# Nanobody mutations against the ribonuclease P protein component

The target is the ribonuclease P protein component: MLPAAHRMRRSDQFGQTVRTGVRTGKSTMVVHMTLNPESHDVPLVGFVVSKAVGNAVTRNLVKRRLRALSRAQLPTFPTGSHVVVRALPQAARSDFGQLELDFAACLRRNQRLLHQ

The starting nanobody, numbered sequentially along its chain, is: EVQLVESGGGVVQPGRSLRLSCAASGFEVYWQNMHWVRQAPGKGLEWIGNIFIKGKINYNPSLKSLVTISRDDSTNTLYLQMNSLRAEDTAIYYCARGGGFSPSSGYKNMKFYSWGKGTLVTVSS

This is the structural model for those sequences.
């Protein structure tokens, strides 16, 4: 489970991350990321799982899986980063291993983009 | 799994120099706010300094002239160079991965995700 201190809660944080962040998409998700290199704050992660992904049971399963992936990768998130993970409809039809591959690939590319 | 392993401690004479190492695994030090802290016998934690992404370094003002922090991204290792060691520098030295530390909260709010077991430095004649 993703610790509460790392959960993005405010809608303005979601909006800023999506609007101004770097972005990478894969078949199951799109990951947005911003970085304030002057910030000492813990990384924040938010999830967007819309009705396009499926019914409530399906959306809850996808969200739970994305939270688990984010917790596992949390040590790799840059200090001062905000991350928004948006599930695509394919996420509901993919196993956990495919979500893991897509998430890792999104994070690697976004970090490369932020490195520049 | 995240690990931080400090090394390079030992018994040294006053006036000597010592370089401590912190080998990190499970994450890349480049992307993290990494810290050195120490704890003298019977005392609380004392913040030594940190290094961020892009290599920005901050030091405890009282220790700034005595220490140098560096990072080798290719070996994923932090270093602490200490010079002109004194008896009061005897402590367990820790490296730590921070995320709950903010300039507005001050150094007193040192909340770290992880830290190692530390390496003991004894400055004794």

Every structure here, like every gain, loss or lack of change, is a computational estimate rather than a measurement.

## CDR2 and the base of CDR3

The first step combines I53V and N58Y in CDR2, and the design ranks better than the start. I53 lies against target L35 and P37, while the smaller valine keeps only P37. N58 has no consistent partner, and tyrosine just reaches target E38. These small changes do not show which mutation helps. Both are carried forward.

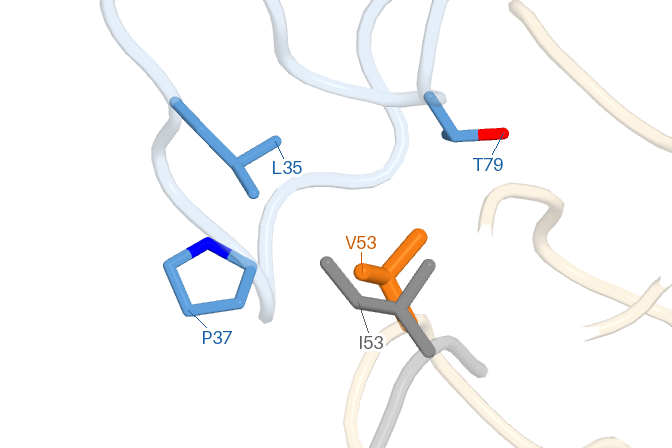
I53V beside target L35, P37 and T79, with the old side chain in gray, the new one in orange and target residues in blue. These views use one predicted model apiece and draw its polar contacts as dashes; only those that persist from model to model count as bonds in the text.

With R97K, at the base of CDR3, the nanobody is expected to be a stronger binder. Arginine only grazes target P75, whereas lysine hydrogen-bonds to its backbone. A backbone carbonyl is a natural acceptor for the lysine amine, which may explain the gain. CDR2 also engages further: F52 meets target P37, and V53 gains a backbone hydrogen bond to that proline and a contact with target T79. K97 stays.

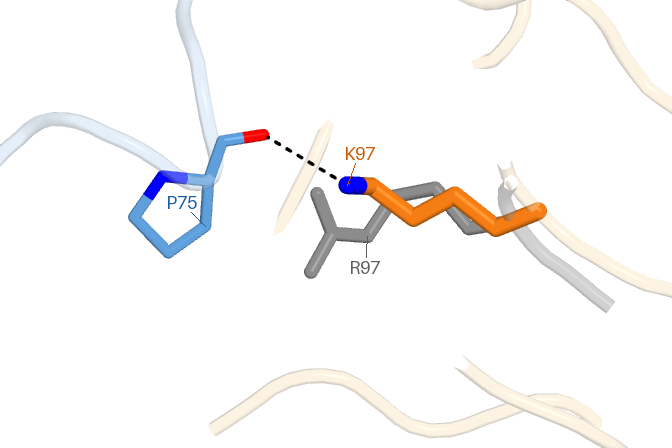
R97K next to target P75.

N33Y in CDR1, paired with F52A in CDR2, ranks far worse than the best design so far and is dropped. F52 covers the target loop from P37 to H40, but alanine hardly reaches P37. Y33 still hydrogen-bonds to target H40, yet loses the backbone hydrogen bond to target T79. The hydrogen bonds just gained by binder V53 and K97 also go. Uncovering the loop and crowding position 33 could both contribute.

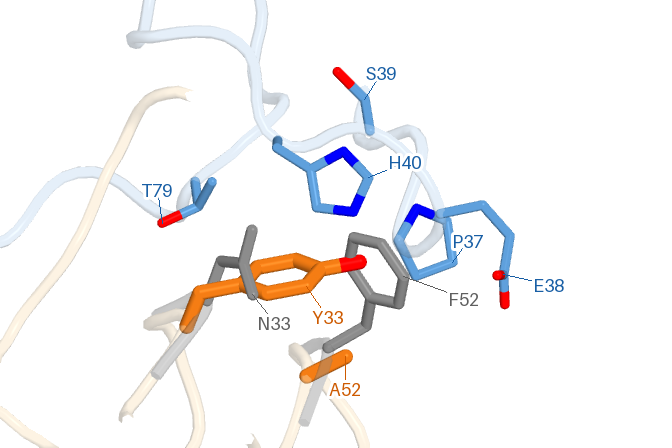
N33Y and F52A with target P37 to H40 and T79.

N50T in CDR2 together with K97R ranks worse, so neither is kept. Threonine gives up N50's faint contact with target H40, and arginine loses the hydrogen bond to target P75. Binder N33 switches its hydrogen bond from target H40 to the backbone of S39, and CDR2 loosens around target P37. The cost cannot be assigned to either mutation alone.

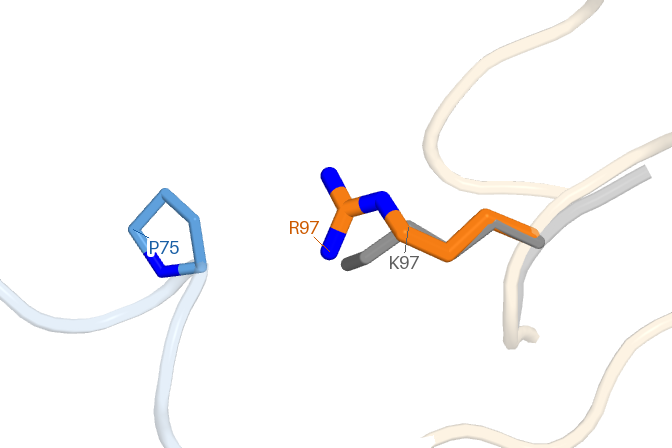
K97R beside target P75.

The CDR2 pair N50V and K56T is expected to give a much weaker binder and is set aside. N50 brushes target H40 and K56 rests against target E38, but neither replacement keeps a lasting contact. As with the N50T variant, binder N33 loses its hydrogen bond to target H40 and CDR2 loses contacts with target P37. N50 may therefore help arrange its neighbors, though it is never changed alone.

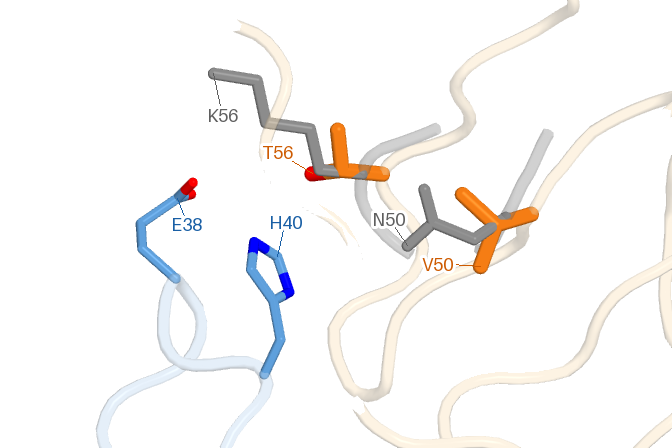
K56T and N50V near target E38 and H40.

Combining K56E in CDR2 with F101L in CDR3 ranks far worse, and both are rejected. Glutamate puts a negative charge beside target E38, where lysine offered a complementary one, so repulsion is plausible. F101 lies against target H40 and makes a backbone hydrogen bond to it, while leucine only skims it. Binder V53 and K97 lose their hydrogen bonds as well.

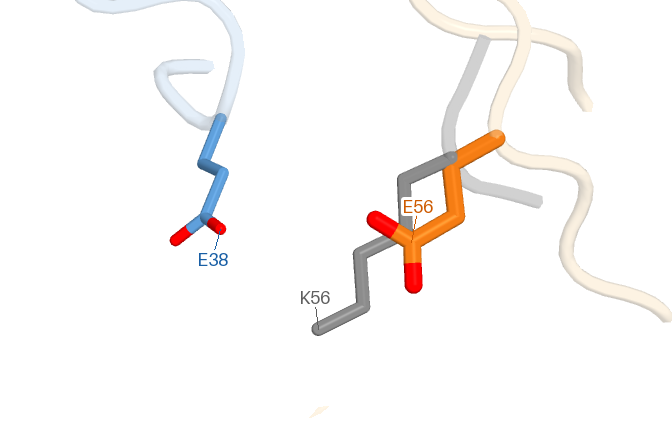
K56E next to target E38.

The next step makes F52N and V53I in CDR2, and it ranks far worse. Of the target stretch from P37 to H40 that F52 covers, asparagine retains only P37. Isoleucine leaves target P37 and T79 for L35, P78 and H115, and the nanobody shifts on the target. Binder Y30 and W31 gain hydrogen bonds to target Q111, but W31 and Q32 lose theirs to target T79. The new contacts apparently fail to make up for the old arrangement, and the pair is discarded.

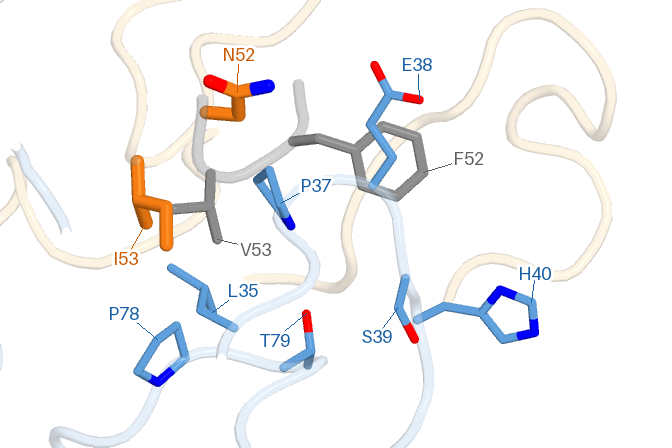
V53I and F52N among target L35, P37 to H40, P78 and T79.

## CDR1 and the target's C-terminal end

With Y30N and W31L in CDR1, the design is expected to be a far weaker binder, and it goes no further. Before the change, Y30 leans on target H115, and W31 sits among target L35, P78, Q111, L114 and H115 while its backbone pairs with that of T79. The mutant cannot be placed reliably on the target, so its contacts are unknown. Leucine is probably too small to fill the tryptophan's largely nonpolar site, though losing Y30 may matter too.

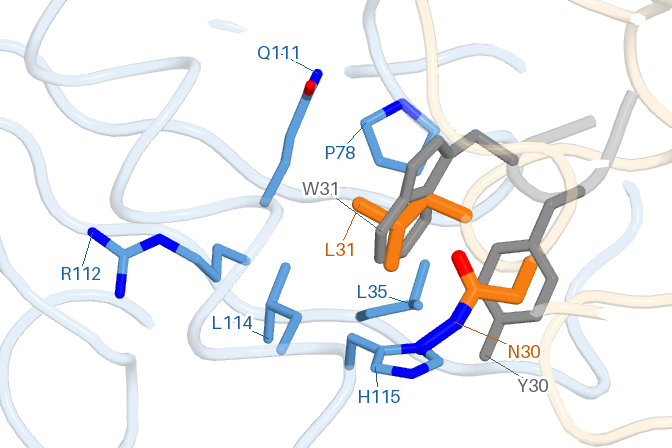
W31L and Y30N with target L35, P78, Q111, L114 and H115.

## CDR3 and CDR2 around the target's loops

Y113Q in CDR3 ranks better and joins the best design so far. Tyrosine rests on target V42, whereas glutamine makes only glancing contact with target H6 and P43. Binder V53 also loses its contact with target T79. The contacts do not explain this gain.

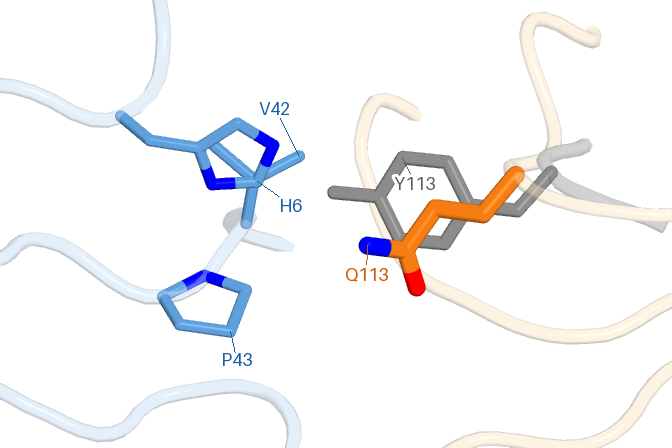
Y113Q near target H6, V42 and P43.

F52M and K54R, both in CDR2, are expected to make a stronger binder and are retained. Methionine keeps contact with target E38 and H40 while giving up S39. Like lysine, R54 lies against target P37 and hydrogen-bonds to the backbone of L114, but it now lies along target Q116 as well as hydrogen-bonding to it. Arginine's broad guanidinium group may suit this chain end, and flexible methionine may fit the loop, but their shares cannot be separated.

Elsewhere, binder N33 gains a hydrogen bond to the backbone of target S39, and binder S102 meets target H40. Binder K56 leaves target E38, so that contact seems dispensable here.

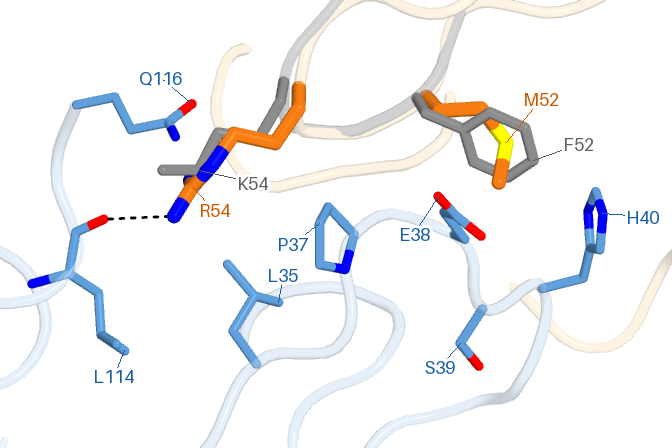
K54R and F52M with target P37 to H40, L114 and Q116.

K97R, now on its own, ranks about the same, and lysine stays. Arginine loses the hydrogen bond to the backbone of target P75 but still sits against that proline, and binder Q113 picks up target V42. Lysine's earlier advantage thus seems to depend on the surrounding design, perhaps because arginine scarcely reached the proline then.

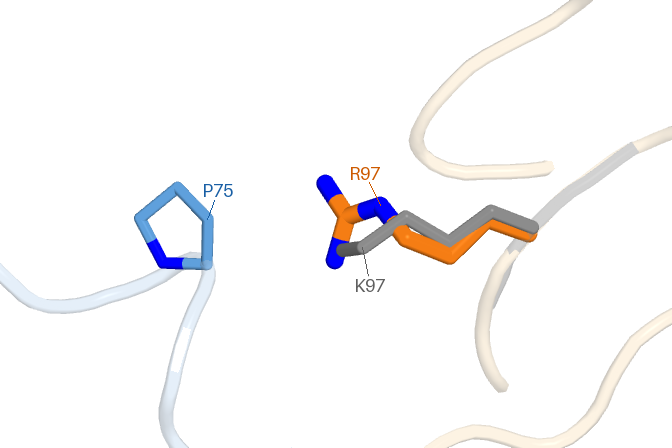
K97R alongside target P75.

After Y58F in CDR2, expected binding is essentially unchanged, so Y58 remains. Phenylalanine makes fuller contact with target H40 than tyrosine does, while binder N33 loses its hydrogen bond to target S39. The tyrosine hydroxyl appears to matter little.

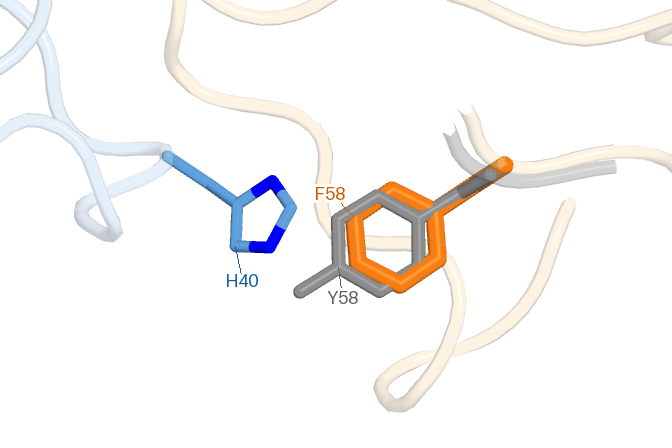
Y58F beside target H40.

The CDR3 pair G98S and Q113L ranks far worse and is not adopted. G98 lightly touches target T79, as Q113 does target V42, and neither replacement holds a contact. Binder S102 also comes away from target H40. These losses look small for so large a drop. Glycine may permit a loop shape that serine disfavors, but the step does not isolate it.

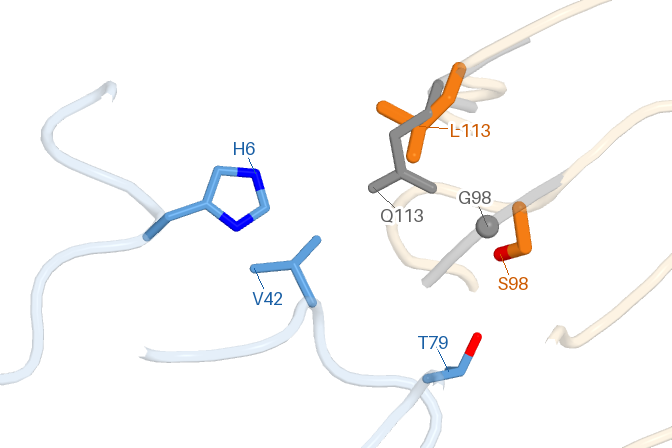
G98S and Q113L with target H6, V42 and T79.

S102Y in CDR3 leaves the ranking about where it was, and serine is kept. Tyrosine preserves the contact with target H40 and adds a hydrogen bond to target D41. Such a bond has to compete with water, which may be why it brings no clear benefit.

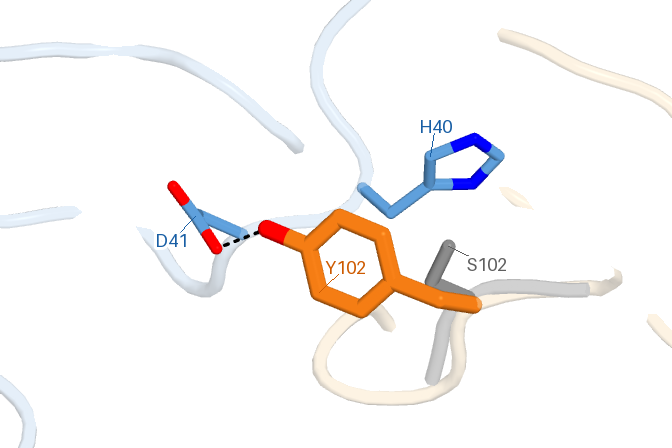
S102Y next to target H40 and D41.

## The flanks of the CDR1 tryptophan

Y30L is expected to give a weaker binder and is left out. Tyrosine lies against target H115 and hydrogen-bonds to the backbone of Q116. Leucine has no side-chain donor and only brushes H115, and binder R54 also stops lying along target Q116. The ring and its hydroxyl probably help hold the target's tail in place.

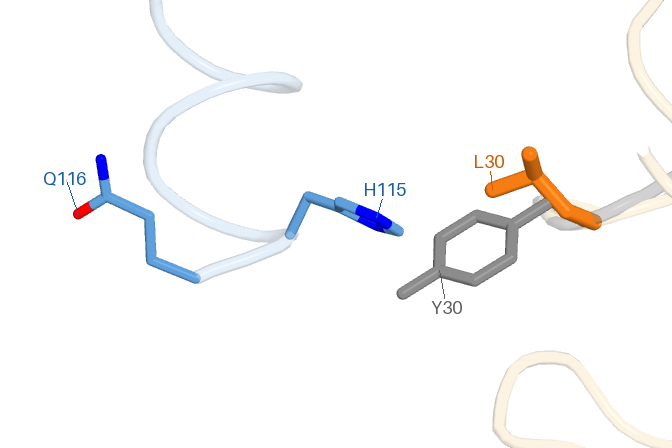
Y30L near target H115 and Q116.

N33Y alone ranks far worse, so asparagine stays. Tyrosine keeps the hydrogen bonds to target S39 and T79, adds one to the backbone of P37, and presses against S39 and H40. The only loss is binder S102's contact with target H40, so the contacts do not readily explain the drop. Both N33Y variants fare badly, which suggests that the ring is too bulky for this site.

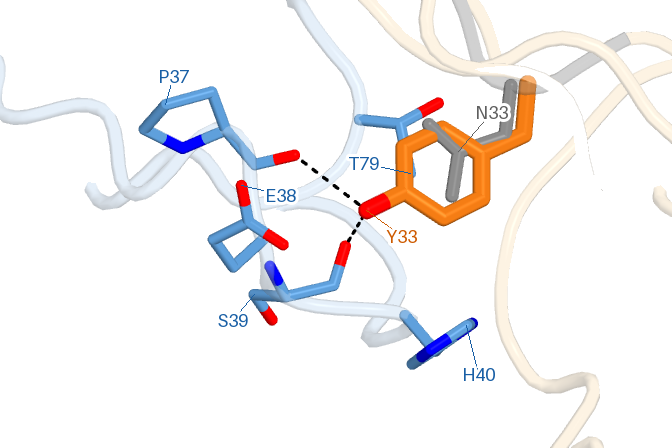
N33Y among target P37 to H40 and T79.

## The interface as a whole

The best design overall carries F52M, I53V, K54R, N58Y, R97K and Y113Q. It ranks far better than the start, and its interface is predicted with confidence.

Its sequence is: EVQLVESGGGVVQPGRSLRLSCAASGFEVYWQNMHWVRQAPGKGLEWIGNIMVRGKIYYNPSLKSLVTISRDDSTNTLYLQMNSLRAEDTAIYYCAKGGGFSPSSGYKNMKFQSWGKGTLVTVSS

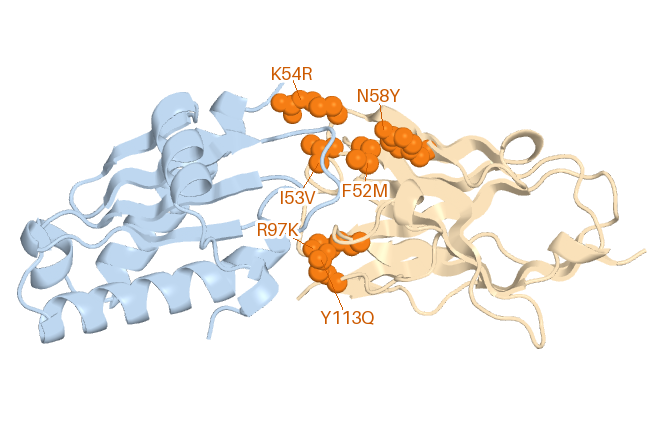
The final complex, with the target in pale blue, the binder in pale orange and side chains that differ from the start as orange spheres.

The predictions favor a binder built around CDR1. Tryptophan at 31 fills the patch formed by target L35, P78 and the C-terminal end, with tyrosine at 30 against target H115. Glutamine at 32 and a compact asparagine at 33 supply hydrogen bonds to target P75, F77, T79 and S39, largely through the target's backbone.

In CDR2, they favor a sizable nonpolar side chain at 52, methionine or phenylalanine, over target E38 and H40. Valine at 53 and arginine at 54 go with it, although the evidence for all three positions comes from paired mutations. In CDR3, a long basic residue at 97 meets target P75, binder G100, S102 and P103 gather around target H40, and glutamine is preferred to tyrosine at 113. Position 58 accepts tyrosine or phenylalanine, and 102 serine or tyrosine.

The predictions disfavor tyrosine at binder position 33 and leucine at 30. Paired mutations also argue for caution about shrinking W31 or residue 52, replacing N50, G98 or F101, and placing an acidic side chain beside target E38. Extra contacts alone are a poor guide, since they accompany better, unchanged and far worse rankings alike.